The starting design is a 67-residue minibinder that lays two helices against the copper chaperone PCu(A)C from Alphaproteobacteria.

Target: MSTVSRYGALALALLFIAPTAWAQDYTQGDLKIVRPWARETARMARAGGAFMTIENTGGAPDRLLKAASPVAARTEVHTVIQDGDVMRMREVPAIDLAPKAKVELKPGGYHVMLMELKAPLKAGDRFPLTLTFEKAGTITVDISVEKLSGTAPDHGKMKH

Starting design: SDDDEEEIEEILRNFAEQILIQLWYIMKKLEEQLAAGEDGEFDAEEKREILEILAAISNYLQRRYFQ

Backbone model:
């Protein structure tokens, strides 16, 4: 049994684990930004959505104030509200990040709206998104673009 | 099976997610045109009719997939 054979198998395992796990998590002060992603868009689309989980591991509150990306002329932070019998998307001035809270930006809830896209978002692409927090300041994360027919990267979808 | 049905439902939700984003953007642009008094391809009455239809579709998808 050769030394190369043992290290070859270990190296392959490390390749499958390391790039995926580390590329999806970011830290800024007490904030952890987990698995930022976006959905691919059709060729003619002028808007897109970006999503992530933000964990405040600290004892002080913070707020996500705004986002920006070179892929869009304008970017807004949005939620979905119920207005009587109608559900609609609406810009919010901030997302509150209570101490020790885990806040999801996900389809159907809080999200980043990318407007006036300069080109369609294609599955497999990555693009920068700059997040501005009231206390933690500014961090730029890479957004991974996922297939429209694919499953969102999500830890909490078990039904049983 | 139940697992296959959940996977199909999740895929449909992803399509609804994308459709909702595009509908919101289209409605926003039409509202901006109405506020600016711009006609373009559709006049103001036509834009309001289109907005009403798009809002109904948007509300259906939100309630069906994200309530």

On helix 1, Ile21, Trp24 and Tyr25 cover a patch around the target's Ala47, Met113 and Met115, while Asn14 and Glu17 engage target Arg39. Helix 2 meets target Val86, Met87, Pro107 and Gly108. None of these binders has been made or tested; all structures and binding effects are computed.

## Round 1

Does binding get better or worse with E6D, Y25I, K28R and R63A?

Prediction: Much worse, most likely.

In the starting design, Tyr25 hydrogen-bonds to target Glu116 and joins Lys28 against target Met115, while Glu6 and Arg63 make little or no contact. The variant cannot be placed reliably, so the loss of Tyr25 is only a suspected cause.

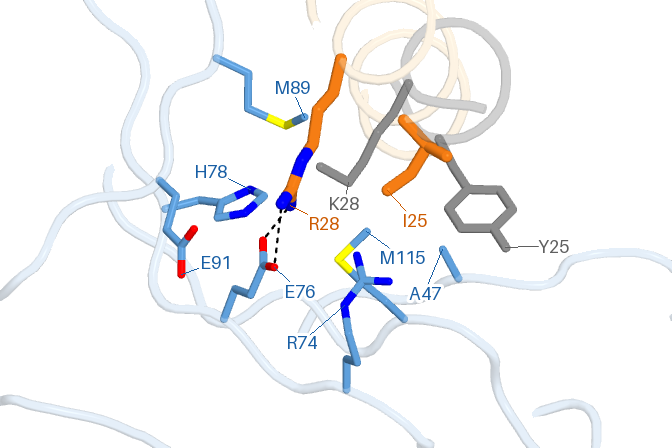
Y25I and K28R near target Ala47, Glu76 and Met115, with old side chains gray, new ones orange and target residues blue. Each close-up shows one of several predicted models, with close polar atoms joined by dashes; some don't hold up in repeat predictions, and the text doesn't count them.

## Round 2

Do I11L, E17L, Q18S and N59E hurt binding?

Prediction: Yes, they hurt it.

Leu11 gains contact with target Ser149, but Leu17 gives up the salt bridge to target Arg39. Ser18 and Glu59 lose hydrogen bonds to the target backbone at Glu40 and Met87. These polar losses plausibly outweigh the new packing.

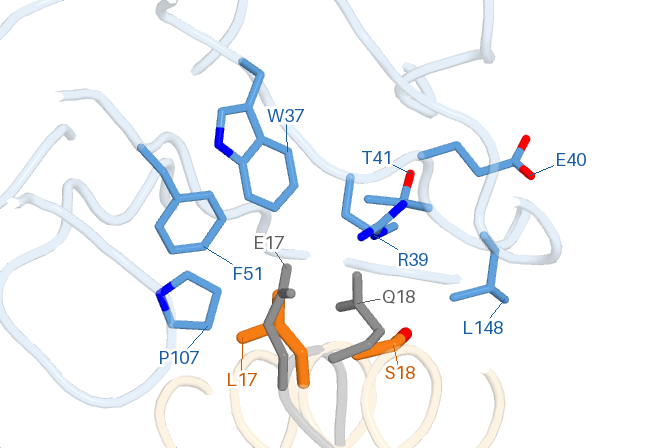
E17L and Q18S near target Arg39, Glu40 and Phe51.

## Round 3

Does I21Q enhance binding?

Prediction: No, it reduces binding.

Ile21 rests on target Ala47, Gly48 and Met113. Glutamine keeps only Gly48 of these, adding a hydrogen bond to the target's Gly49 backbone. This largely nonpolar patch seems to prefer a hydrophobic side chain.

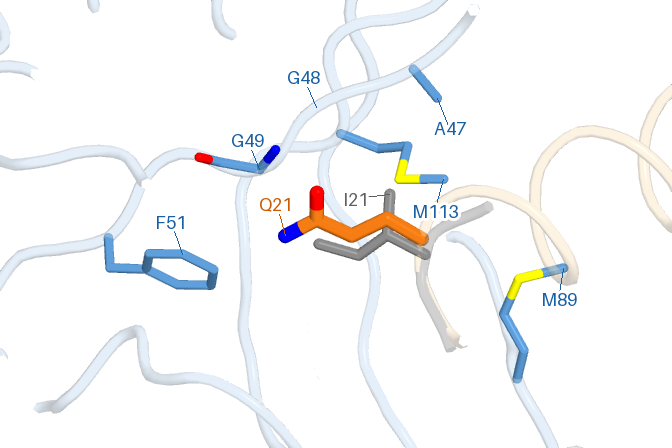
I21Q beside target Ala47, Gly48, Gly49 and Met113.

## Round 4

Do E6R, N14Y, Y25W and Q62N reduce binding?

Prediction: Yes, they reduce it sharply.

The mutations replace Asn14, which hydrogen-bonds to target Arg39 and Gly150, and Tyr25, which bonds to target Glu116. Bulkier rings may not fit, but the variant has no dependable modelled position to explain the result.

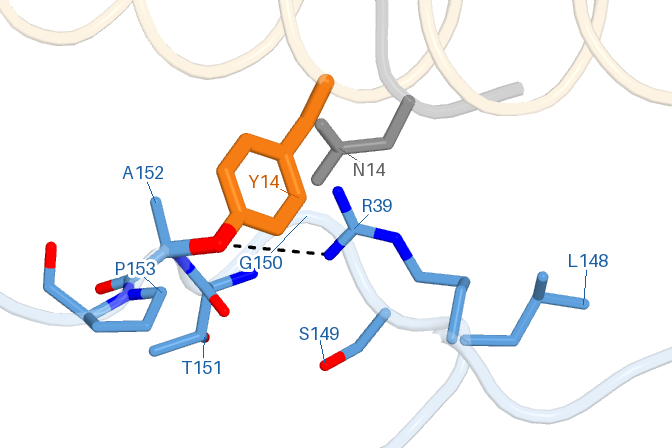
N14Y near target Arg39, Leu148 and Gly150.

## Round 5

Is binding better or worse with Q62S?

Prediction: Worse, most likely.

Serine touches target Met87, as glutamine does. Binder Glu31 gains a salt bridge to target Arg88, but binder Asn59 loses its hydrogen bond to the Met87 backbone. The shorter side chain may let helix 2 settle less favorably.

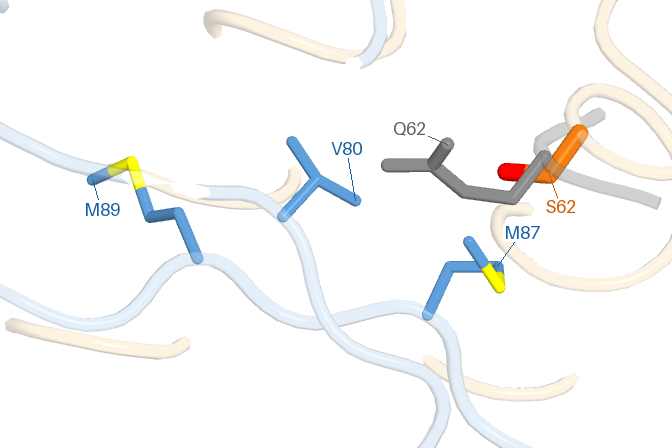
Q62S beside target Val80, Met87 and Met89.

## Round 6

Does N59V hurt binding?

Prediction: Yes, binding suffers.

Valine lies against target Val86 and Met87, but its side chain cannot make asparagine's hydrogen bond to the Met87 backbone. Binder Trp24 also shifts from target His78, Met113 and Met115 toward Val80. Either change could be responsible.

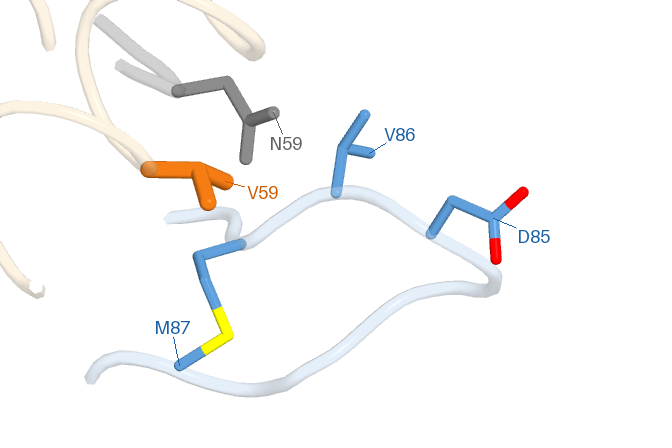
N59V beside target Asp85, Val86 and Met87.

## Round 7

Do F15Y, I21L, W24M and Y25D enhance binding?

Prediction: No, they greatly reduce it.

Trp24 and Tyr25 provide broad aromatic cover around target Met115. Removing both rings and adding a charge probably undermines that packing, although no trustworthy complex emerges and no single mutation can be blamed.

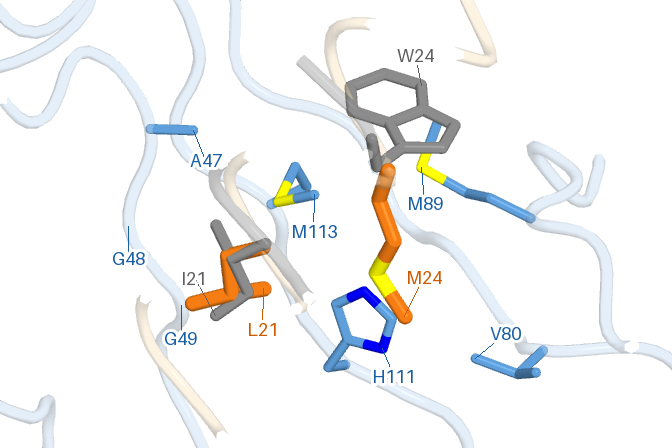
W24M and I21L near target Gly48, Met89 and Met113.

## Round 8

Does F66Y reduce binding?

Prediction: Yes, it reduces it.

Phe66 covers target Pro107 and Gly108, whereas tyrosine keeps only Pro107. Binder Glu17 also leaves target Phe51. The added hydroxyl may seat poorly here and nudge the rest of the binder.

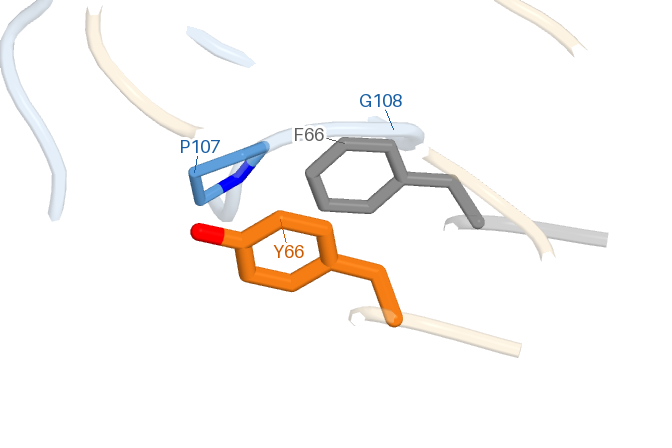
F66Y beside target Pro107 and Gly108.

## Round 9

Does binding get better or worse with Q18K?

Prediction: Worse, most likely.

Lysine preserves glutamine's hydrogen bond to the target's Glu40 backbone and its contact with Leu148, but trades target Thr41 for Arg39. Bringing positive charges together may be the cost.

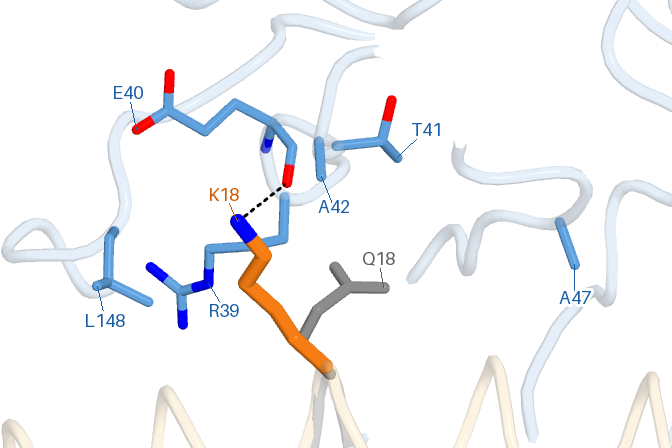
Q18K near target Arg39, Glu40, Thr41 and Leu148.

## Round 10

Does N59S hurt binding?

Prediction: No, it helps.

Serine retains asparagine's contact with target Val86 and hydrogen bond to the Met87 backbone, and now also nestles against Met87. Since valine and glutamate both lose that bond, a small hydrogen-bond donor appears to suit the site. N59S is carried forward in the working design.

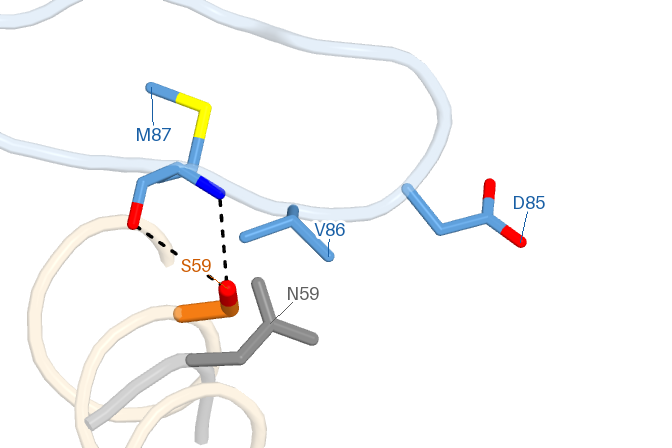
N59S beside target Asp85, Val86 and Met87.

## Round 11

Do D4L, Q22W, A55V and R63Q enhance binding?

Prediction: No, they weaken it greatly.

Gln22 touches target Ala45 and hydrogen-bonds to the Ala47 backbone, while tryptophan finds no lasting partner. That is the likeliest cause, since Leu4 stays off the interface, Val55 gains packing and Gln63 keeps arginine's bond to the target's Asp85 backbone.

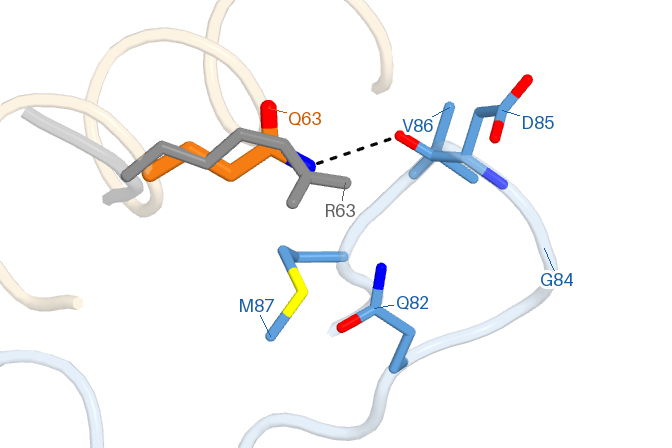
R63Q near target Asp85 and Met87.

## Round 12

Does D4N reduce binding?

Prediction: No, binding holds about level.

Neither side chain makes persistent contact with the target, so the charge here probably matters little. The working design keeps Asp4.

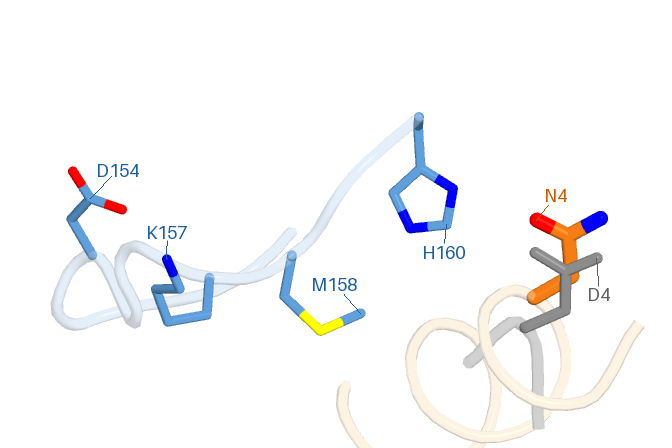
D4N with target Asp154, Lys157, Met158 and His160.

## Round 13

Is binding better or worse with Q18R, K28M, R63K and F66V?

Prediction: Far worse, most likely.

Arg18 and Lys63 lose hydrogen bonds to the target backbone at Glu40 and Asp85, and Val66 only grazes target Pro107 and Gly108. Met28 gains packing on target His78, Met89 and Met115, apparently too little to compensate.

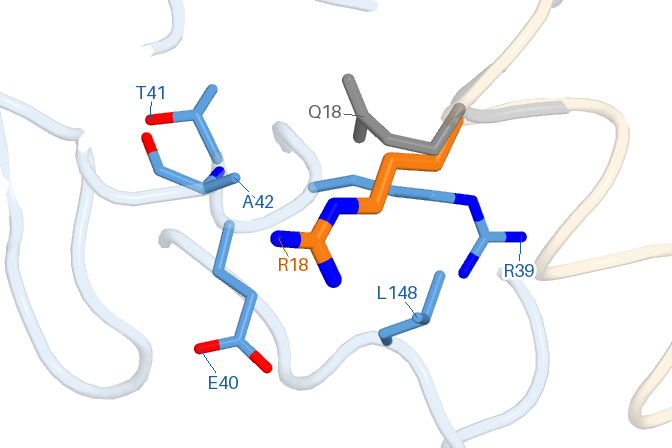
Q18R near target Glu40, Thr41 and Leu148, with the old binder laid onto the new pose.

## Round 14

Do I8F, F15L, S58M and F66E hurt binding?

Prediction: Yes, they hurt it badly.

Phe8 stays clear of the target, Leu15 keeps target Leu148, and Met58 reaches target Met89. Glu66, however, leaves target Pro107 and scarcely reaches Gly108. Losing the phenyl ring is a plausible cause, in line with the other Phe66 replacements.

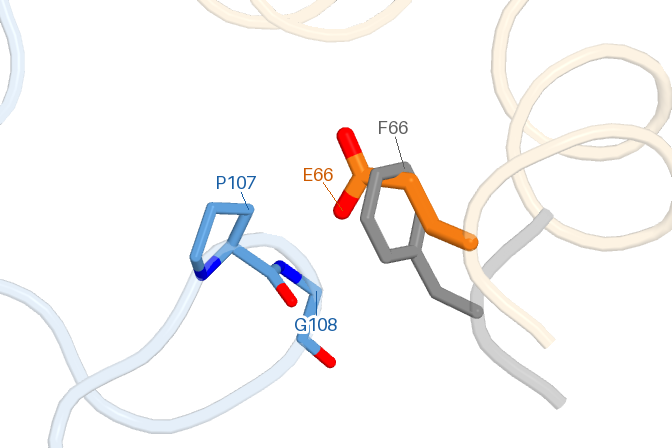
F66E with target Pro107 and Gly108.

## Round 15

Do E10Q, I21L, W24Y and R63K enhance binding?

Prediction: Yes, they enhance it.

Tyr24 keeps tryptophan's packing on target His78, Met89, Met113 and Met115, and adds hydrogen bonds to Glu76 and His78. Leu21 stays on target Gly48 and Met113, exchanging Ala47 for Gly49. Contacts at binder positions 10 and 63 are unchanged, while Gln18 loses its bond to target Glu40.

The tyrosine hydroxyl is an attractive explanation, though no variant isolates it. All four mutations join the working design.

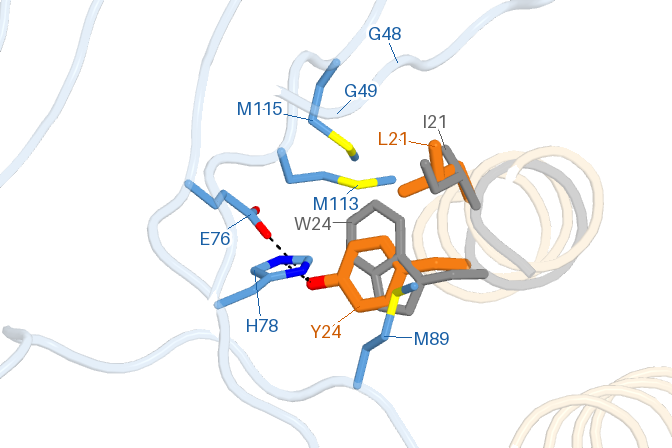
W24Y and I21L near target Gly48, Glu76, His78 and Met113.

## Round 16

Do F15I, E41P, A55E and Q62L reduce binding?

Prediction: No, they increase it.

Where Ala55 only brushes target Val86, Glu55 packs against it and forms a salt bridge with target Arg88. Leu62 gives up the hydrogen bond that Gln62 by now makes to the target's Gly108 backbone, but keeps Val80 and Met87 and adds Arg88. Ile15 draws back from target Leu148, and Pro41 sits in a binder loop off the interface.

Charge pairing and packing along helix 2 may share the credit. All four mutations are kept.

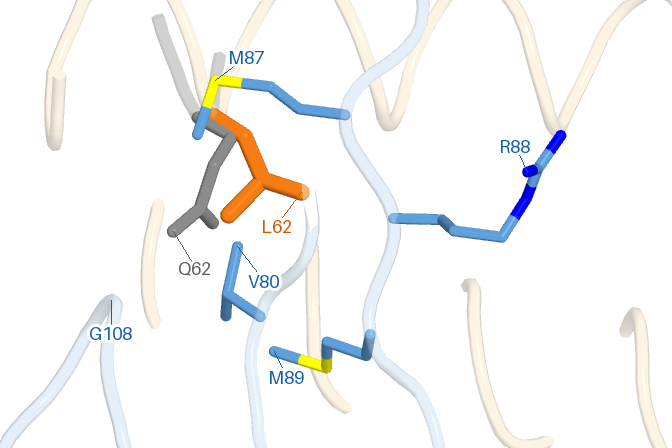
Q62L near target Val80, Met87, Arg88 and Gly108.

## The final design

The best design combines E10Q, F15I, I21L, W24Y, E41P, A55E, N59S, Q62L and R63K. It is predicted to bind far better than the starting design, and its interface is modelled with confidence.

Final design: SDDDEEEIEQILRNIAEQILLQLYYIMKKLEEQLAAGEDGPFDAEEKREILEILEAISSYLLKRYFQ

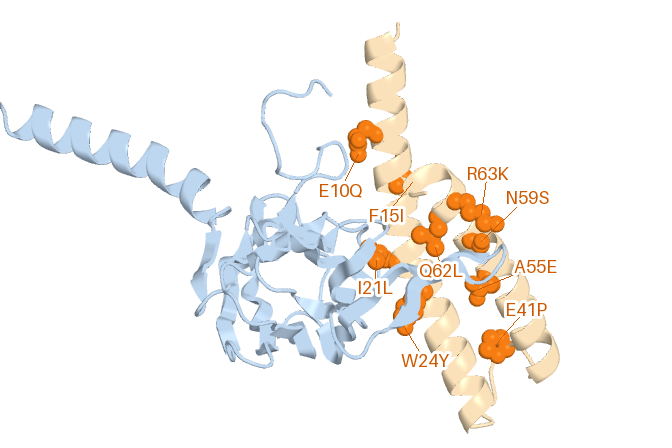
The final complex, with the target pale blue, the binder pale orange and side chains that differ from the start as orange spheres.

## What this target wants

On helix 1, the predictions favor an aliphatic residue at 21 against target Gly48 and Met113, with aromatic rings at 24 and 25 around target Met115. Tyrosine at 24 can also hydrogen-bond to target Glu76 and His78. Polar side chains flank this core: Asn14 and Glu17 for target Arg39, and Gln22 for the target's Ala47 backbone.

On helix 2, they favor a small donor, serine, at 59 for the target's Met87 backbone, and phenylalanine at 66 over target Pro107 and Gly108. Glutamate at 55 and leucine at 62 appear to suit the strand around target Arg88, though that evidence comes from a combined change.

The predictions argue against glutamine at 21, lysine at 18, valine at 59, serine at 62 and even the modest step to tyrosine at 66. Every variant lacking Tyr25 also fares poorly in the computation, but always alongside other mutations. Such grouped results need caution: I21L and R63K each appear in a losing combination as well as in the best design.